# Reshaping an antibody against KhpA

The starting design is an antibody Fv aimed at the bacterial RNA-binding protein KhpA.

Target: MKELASYLAKNLVDAPDQVEVSSAEDEHSVRVTVRVADPDKGKIIGKQGKVIKAIRAVVGIAAAKSDRKVMLDLE

Starting design: VH: QVQLVQSGSELKKPGASVRISCKASGYTYTYYEINWVRQAPGQGLEWMGWILVNTGEPTYAQAFTGRFVFSLDTSVNTAYLQINSLEAGDTAVYYCAREDLLSENGEVYWGQGTLVTVSS VL: QSALTQPPSASGSPGQSVTISCTGTSSDIGGGDFVSWYQQHPGSAPKLIIYEVSKRPSGVPDRFSGSKSGNTASLTVSGLQAEDEADYYCSSAEGDDGYVFGGGTKLTVL

Here is the predicted structure of the unmutated complex.
Amino acid sequence: MKELASYLAKNLVDAPDQVEVSSAEDEHSVRVTVRVADPDKGKIIGKQGKVIKAIRAVVGIAAAKSDRKVMLDLE
Amino acid sequence: QVQLVQSGSELKKPGASVRISCKASGYTYTYYEINWVRQAPGQGLEWMGWILVNTGEPTYAQAFTGRFVFSLDTSVNTAYLQINSLEAGDTAVYYCAREDLLSENGEVYWGQGTLVTVSS
Amino acid sequence: QSALTQPPSASGSPGQSVTISCTGTSSDIGGGDFVSWYQQHPGSAPKLIIYEVSKRPSGVPDRFSGSKSGNTASLTVSGLQAEDEADYYCSSAEGDDGYVFGGGTKLTVL
């Protein structure tokens, strides 16, 4: 999950070296937190949130292969 | 908690202008689209457009490309809707709305609405 | 920009199920999975009850469910309760950077 989220974020931003991804587990879920440089947040979000929603969809499908719910946050 | 607080109701005459404010609180950055939505009395919701907080770039629905102006003052976390050359048909409640795109939680924050009444 | 088509009214008795349709085109409902449903009680701002076709925000009961097929989205309210009496609006992204609401449905609990 972390590696996939990191790969997607780094390929979408202008400052890939400032991309940081962390994860925390709850009982039934994984919360992935993506951090990018402030000027790059718009590239991750996209208009109407379409980019970040696509990232969440891809990561969510990958997590479902191991019966895990994932939530992805941008910080 | 995130709240959107709008300015109070307005009573205006045709031909005047009005500016509605929408101030965010409980919030440390403004990296969202702020949507404006109109609801005339007894009618449905009508999307007017949105403004990108990070660039100040507005997008207007086709019906709202003339007399309606979106703007921002990011120093006070406030979005504005200005309506110029008011007409009787502009009588409505105007909402601002903002989706929480940072956390995957399905939250959309709505202002309480601002009633604008245009009467001669 | 055309409103999405909803029936103007719907009704059911307590405990029953009601389905509200929302029909658009391939440029909105049919163009992606960005369909939302809002509940609005009189005098209040709308409240999101379904996003991305079928997802529920935290705190929304699972008796609210959403789906779509082609250019038509559906909201189903099962186990109807008196507090479900409200106006319901669908919405969708439209094209690359637009958005559209449905005309609204007044749900009456008999």
């Amino acid at each position: 999950m972390k590696e996939l989220a990191s790969y997607l974020a780094k390929n979408l931003v202008d400052a890939p070296d400032q991309v940081e991804v962390s994860s925390a587990e709850d009982e039934h879920s994984v919360r992935v937190t993506v951090r990018v440089a402030d000027p790059d947040k718009g590239k991750i979000i996209g208009k109407q949130g379409k980019v970040i929603k696509a990232i969440r969809a891809v990561v969510g499908i990958a997590a479902a292969k191991s019966d895990r719910k994932v939530m992805l946050d941008l910080e | 908690q995130v709240q959107l607080v709008q300015s109070g109701s307005e009573l205006k005459k045709p031909g005047a202008s009005v500016r509605i404010s929408c101030k965010a609180s409980g919030y440390t950055y403004t990296y969202y689209e702020i949507n404006w939505v109109r609801q005339a009395p007894g009618q449905g919701l009508e999307w007017m457009g949105w403004i990108l907080v990070n660039t100040g770039e507005p997008t207007y629905a086709q019906a709202f490309t003339g007399r309606f102006v979106f703007s921002l003052d990011t120093s006070v976390n406030t979005a504005y809707l200005q309506i110029n050359s008011l007409e009787a048909g502009d009588t409505a409640v105007y909402y601002c709305a903002r989706e929480d795109l940072l956390s995957e939680n399905g939250e959309v924050y709505w202002g309480q609405g601002t009633l604008v009444t245009v009467s001669s | 920009q055309s409103a999405l088509t909803q029936p103007p009214s719907a009704s059911g008795s307590p405990g029953q199920s009601v389905t509200i349709s929302c029909t658009g085109t391939s440029s909105d409902i049919g163009g992606g999975d960005f369909v939302s449903w809002y509940q609005q009680h009189p005098g209040s701002a709308p409240k999101l009850i379904i996003y991305e076709v079928s997802k529920r925000p935290s705190g929304v009961p699972d008796r609210f469910s959403g789906s779509k097929s082609g250019n038509t989205a559906s909201l189903t309210v099962s186990g109807l309760q008196a507090e479900d009496e409200a106006d319901y609006y669908c919405s969708s992204a439209e094209g690359d950077d637009g958005y559209v609401f449905g005309g609204g449905t007044k749900l009456t609990v008999l």

The heavy chain's third binding loop, CDR-H3, reaches from the target's helical I45, K53 and R56 to its M71–L74 strand. Other loops from both chains gather around target K47, Q48 and K50. Numbering is sequential along each chain.

Every structure and outcome here comes from computation, not experiment. Each mutant is built on and compared with the best so far, called the working design.

## Heavy-chain E33→K / light-chain F34→M

Problem: Heavy-chain E33 hydrogen-bonds to target Q48's backbone, and light-chain F34 rests against target K50 and K53. Do these substitutions disrupt predicted association?

Solution: Yes, severely. No reliable pose emerges. The new lysine may be repelled by this lysine-rich surface, though losing the aromatic ring could also matter.

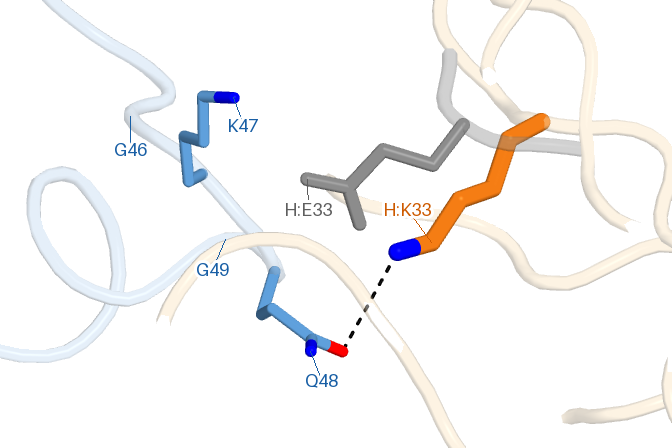
Heavy-chain E33→K beside target K47 and Q48, with the old side chain gray, the new one orange and target residues blue. Throughout, dashed lines are the polar contacts of just the one model drawn; some don't hold up in repeat predictions, and the text doesn't count them.

## Heavy-chain L101→P / light-chain A93→F / G98→F / Y99→D

Problem: Heavy-chain L101 touches target I45 and G49, and its backbone bonds to R56. Light-chain G98 bonds to target Q48, which its neighbors A93 and Y99 graze. Is this mutant predicted to bind more or less avidly?

Solution: Far less avidly, with no dependable placement. Proline may distort CDR-H3, or the phenylalanines may crowd the interface.

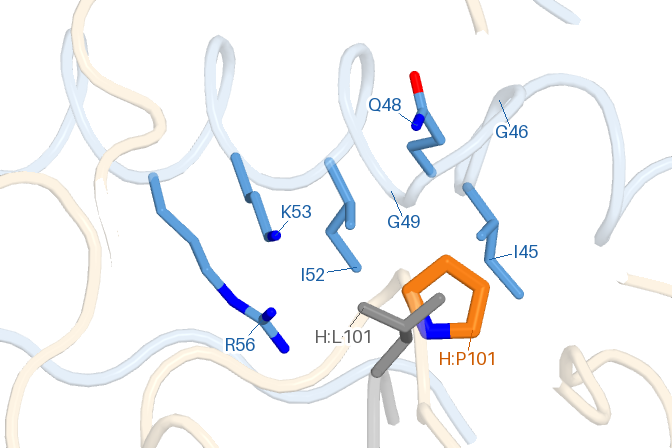
Heavy-chain L101→P, overlaid on the working pose, near target I45, G49 and R56.

## Heavy-chain Y31→W / E104→Y

Problem: Heavy-chain Y31 touches target K41. Heavy-chain E104 forms a salt bridge with target R56 and contacts M71–D73. Is this a predicted gain of affinity?

Solution: No, it is about unchanged. The tryptophan meets target G42 and I45, while the tyrosine lies against M71 and L72 and keeps the backbone bond to D73. New packing may offset the lost salt bridge. The working design stays.

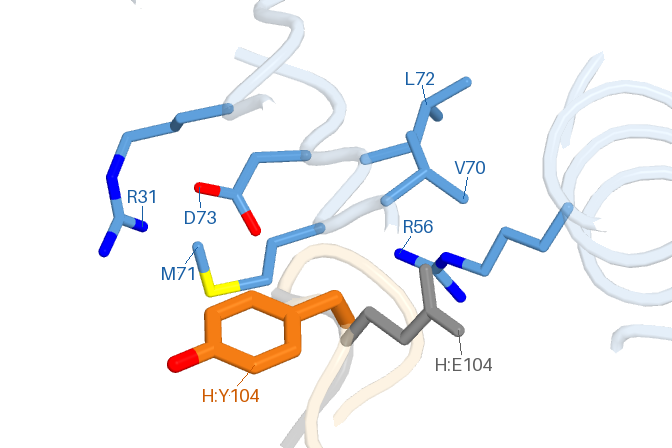
Heavy-chain E104→Y near target R56 and M71–D73.

## Heavy-chain L102→G / E104→S

Problem: Heavy-chain L102 leans on target L74 and makes backbone bonds to it and R56, while heavy-chain E104 pairs with R56. Is modelled binding preserved, improved or reduced?

Solution: Reduced. Glycine keeps the backbone bonds and serine bonds to target D73, but the L74 packing and R56 salt bridge go. Heavy-chain E33 and L101 also lose hydrogen bonds, perhaps because a more flexible loop seats poorly.

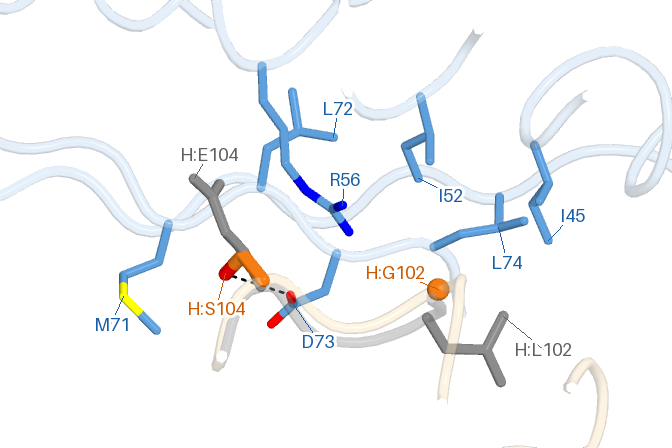
Heavy-chain L102→G / E104→S near target R56, D73 and L74.

## Heavy-chain E104→K / light-chain D97→T

Problem: Heavy-chain E104 and light-chain D97 form salt bridges with target R56 and K47, respectively. Do these substitutions improve the binder?

Solution: It appears not. Predicted binding is far worse, without a settled pose. Both bridging acids are gone, and a lysine beside target R56 probably adds repulsion.

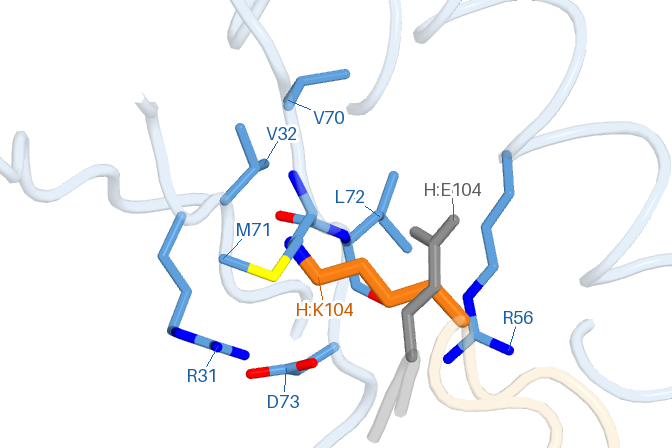
Heavy-chain E104→K, overlaid on the working pose, near target R56 and M71.

## Heavy-chain E99→L / S103→G

Problem: Heavy-chain E99 pairs with target K53, and heavy-chain S103 brushes target R56 and D73. Does the modelled complex tighten or loosen?

Solution: It loosens sharply, leaving no trustworthy structure. Leucine cannot balance target K53's charge, and glycine may slacken the loop.

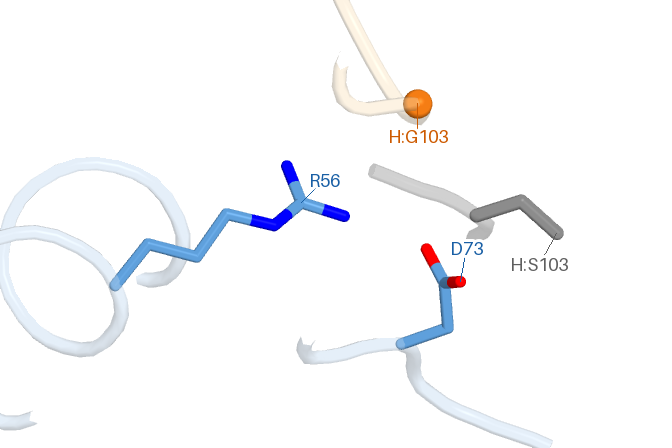
Heavy-chain S103→G near target R56 and D73.

## Heavy-chain E33→I / S103→G

Problem: Heavy-chain E33 bonds to target Q48's backbone, while heavy-chain S103 skims target R56 and D73. Is predicted association disrupted?

Solution: Yes, greatly, and the placement is uncertain. Isoleucine's side chain cannot hydrogen-bond, but the glycine, shared with the previous mutant, could equally be responsible.

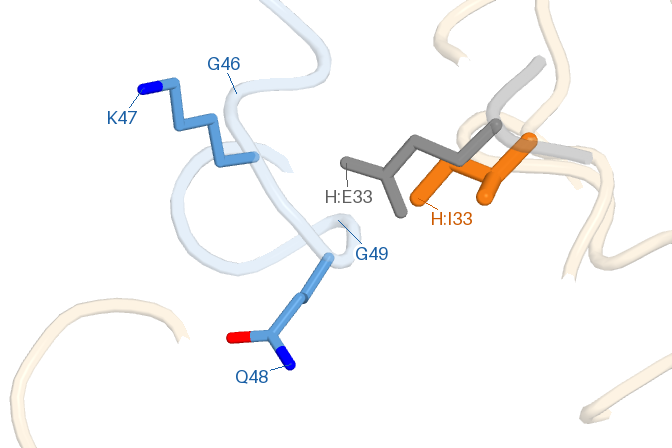
Heavy-chain E33→I, overlaid on the working pose, near target K47 and Q48.

## Heavy-chain Y31→F / light-chain A93→L

Problem: Heavy-chain Y31 meets target K41, and light-chain A93 lightly touches target Q48 and K50. Is expected binding more or less avid?

Solution: Much less avid, with no credible pose. Heavy-chain position 31 has already accepted another aromatic, so crowding by the leucine seems the likelier cause.

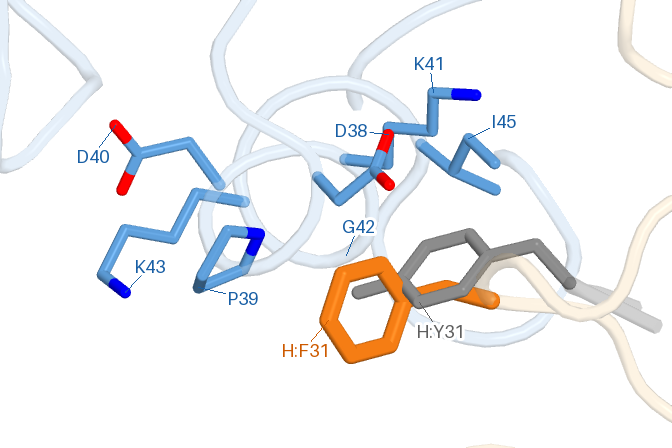
Heavy-chain Y31→F, overlaid on the working pose, near target K41 and G42.

## Heavy-chain N54→S / L101→D

Problem: Heavy-chain N54 has no lasting target contact, while heavy-chain L101 covers target I45 and G49. Does predicted affinity rise?

Solution: No, it falls steeply, and the pose is unresolved. Burying a charged aspartate against that nonpolar patch is probably costly.

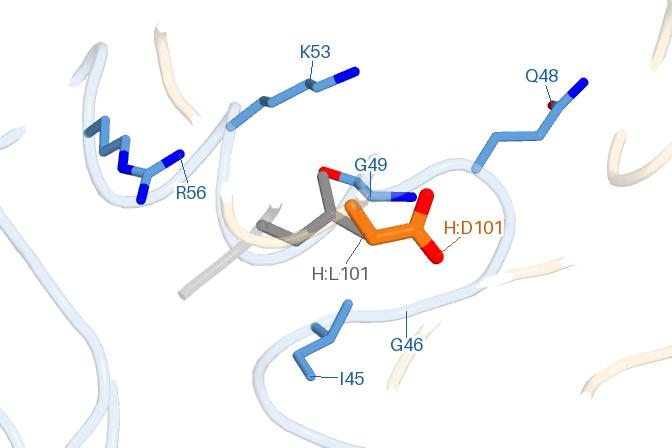
Heavy-chain L101→D near target I45, G49 and R56.

## Heavy-chain Y29→H / N54→I / L101→M / light-chain F34→I

Problem: Heavy-chain Y29 grazes target K41, N54 makes no stable contact, and L101 sits against target I45 and G49. Light-chain F34 meets target K50 and K53. Is computed binding preserved, improved or reduced?

Solution: Greatly reduced, without a convincing pose. No single cause stands out, though this is another setback involving loss of the light-chain F34 ring.

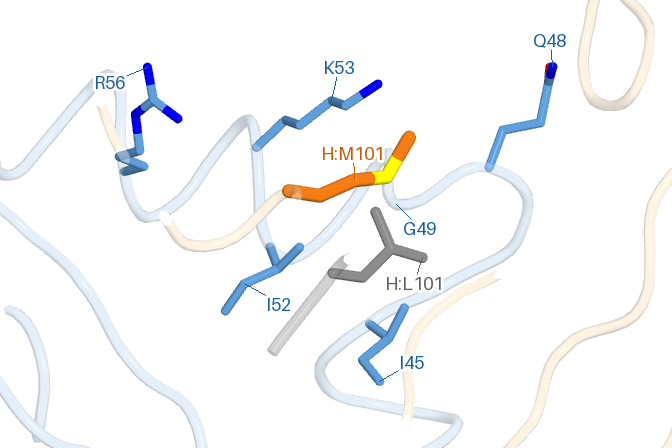
Heavy-chain L101→M near target I45, G49 and K53.

## Heavy-chain S103→H / light-chain G98→K

Problem: Heavy-chain S103 only brushes target R56 and D73, and light-chain G98 bonds through its backbone to target Q48. Is the binder improved?

Solution: It appears so. Predicted binding strengthens, and this becomes the working design. Histidine settles against target D73, plausibly filling space that serine leaves open. Lysine keeps the Q48 bond, although light-chain D97 loses its bridge to target K47.

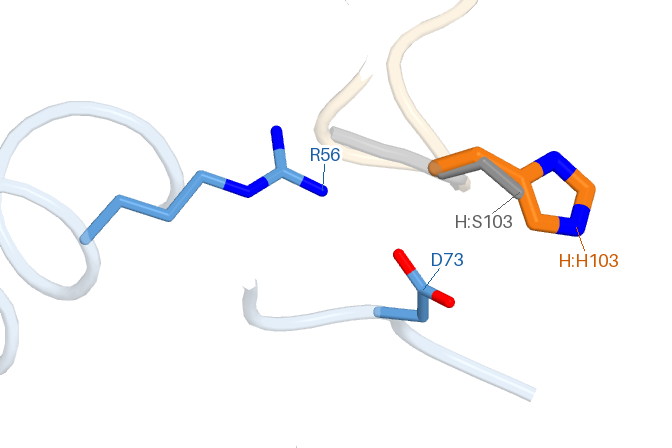
Heavy-chain S103→H near target R56 and D73.

## Heavy-chain T55→D / L102→E

Problem: Heavy-chain T55 has no consistent target contact. Heavy-chain L102 touches target L74 and makes backbone bonds to it and R56. Does the modelled complex tighten or loosen?

Solution: It tightens, and both substitutions carry forward. Glutamate keeps the backbone bonds but gives up the L74 packing, while heavy-chain L101 gains contact with target Q48. Neither acid forms a salt bridge, so any charge benefit may come from longer-range attraction to this basic face.

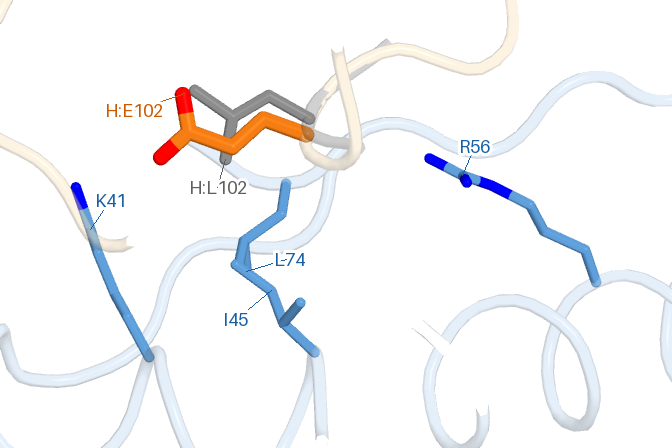
Heavy-chain L102→E near target K41, R56 and L74.

## Heavy-chain E104→A / light-chain F34→Y

Problem: Heavy-chain E104 pairs with target R56 and contacts M71–D73. Light-chain F34 lies against target K50 and K53. Is predicted association disrupted?

Solution: No, it is essentially unaffected, and the working design stays. Alanine still touches target R56 and keeps the backbone bond to D73. Tyrosine preserves the ring's contacts, though light-chain D96 loses its bond to target K50. The R56 salt bridge looks dispensable.

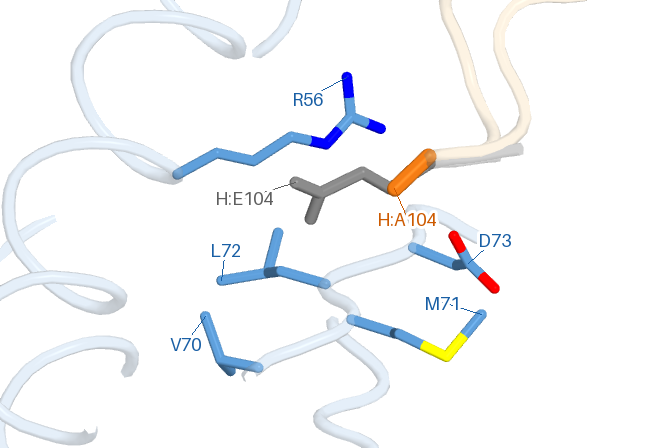
Heavy-chain E104→A near target R56, M71 and D73.

## Heavy-chain L52→S / L101→Y / E104→A / E107→D

Problem: On the heavy chain, L52 skims target K47, L101 touches target I45, Q48 and G49, E104 pairs with target R56, and E107 makes no lasting contact. Is predicted binding more or less avid?

Solution: More avid, making this the working design. Tyrosine keeps leucine's contacts and adds target K53, which light-chain E52 stops touching. Alanine meets target R56 and M71, while serine and aspartate make no persistent contact. The broad ring plausibly drives the gain, but it is never tested alone.

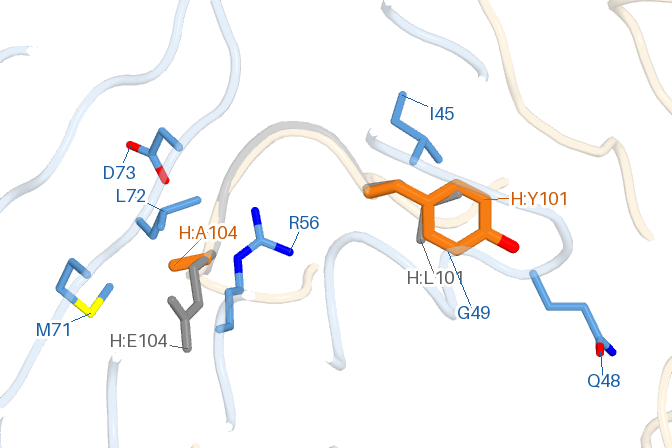
Heavy-chain L101→Y / E104→A near target I45, Q48, R56 and M71.

## Heavy-chain E102→L / H103→S

Problem: Heavy-chain E102 makes backbone bonds to target R56 and L74, and heavy-chain H103 rests on target D73. Does restoring the original residues raise predicted affinity?

Solution: No, it lowers it, so the working design stays. Leucine regains its packing against target L74, but serine hardly reaches D73. The glutamate's charge, the histidine's contact or both apparently outweigh that hydrophobic packing.

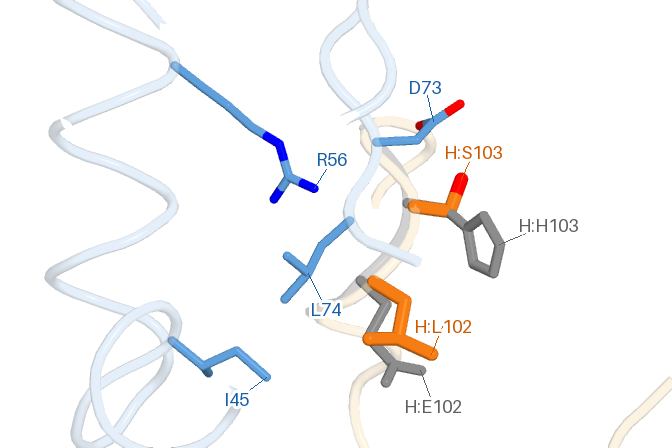
Heavy-chain E102→L / H103→S near target R56, D73 and L74.

## What KhpA wants from a binder

The best design carries heavy-chain L52→S / T55→D / L101→Y / L102→E / S103→H / E104→A / E107→D and light-chain G98→K. It has a confidently modelled interface and is predicted to bind far better than the start.

Final design: VH: QVQLVQSGSELKKPGASVRISCKASGYTYTYYEINWVRQAPGQGLEWMGWISVNDGEPTYAQAFTGRFVFSLDTSVNTAYLQINSLEAGDTAVYYCAREDYEHANGDVYWGQGTLVTVSS VL: QSALTQPPSASGSPGQSVTISCTGTSSDIGGGDFVSWYQQHPGSAPKLIIYEVSKRPSGVPDRFSGSKSGNTASLTVSGLQAEDEADYYCSSAEGDDKYVFGGGTKLTVL

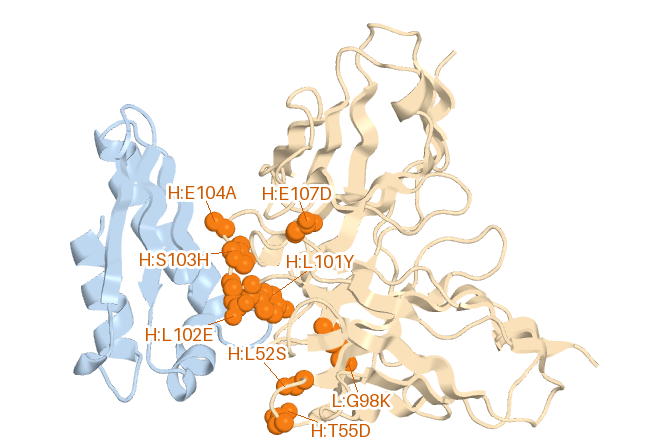
The final complex, with the target pale blue, the binder pale orange and substituted side chains as orange spheres.

Because substitutions come in groups, individual preferences are inferences. The predictions favor a CDR-H3 whose backbone bonds to target R56, D73 and L74. Along it, they favor an acid at heavy-chain 99 for target K53, tyrosine at 101 over target I45, Q48 and G49, glutamate at 102, and histidine at 103 against target D73. Alanine suffices at heavy-chain 104.

Elsewhere, they favor keeping heavy-chain E33 and the light-chain 98 backbone bonded to target Q48, and the light-chain D96 backbone bonded to target K50. Aromatic rings suit heavy-chain 31 near target G42, heavy-chain 50 against target K47, and light-chain 34 against target K50 and K53.

The predictions disfavor mutants with lysine at heavy-chain 33 or 104, proline or aspartate at 101, glycine at 102 or 103, or a bulky side chain at light-chain 93.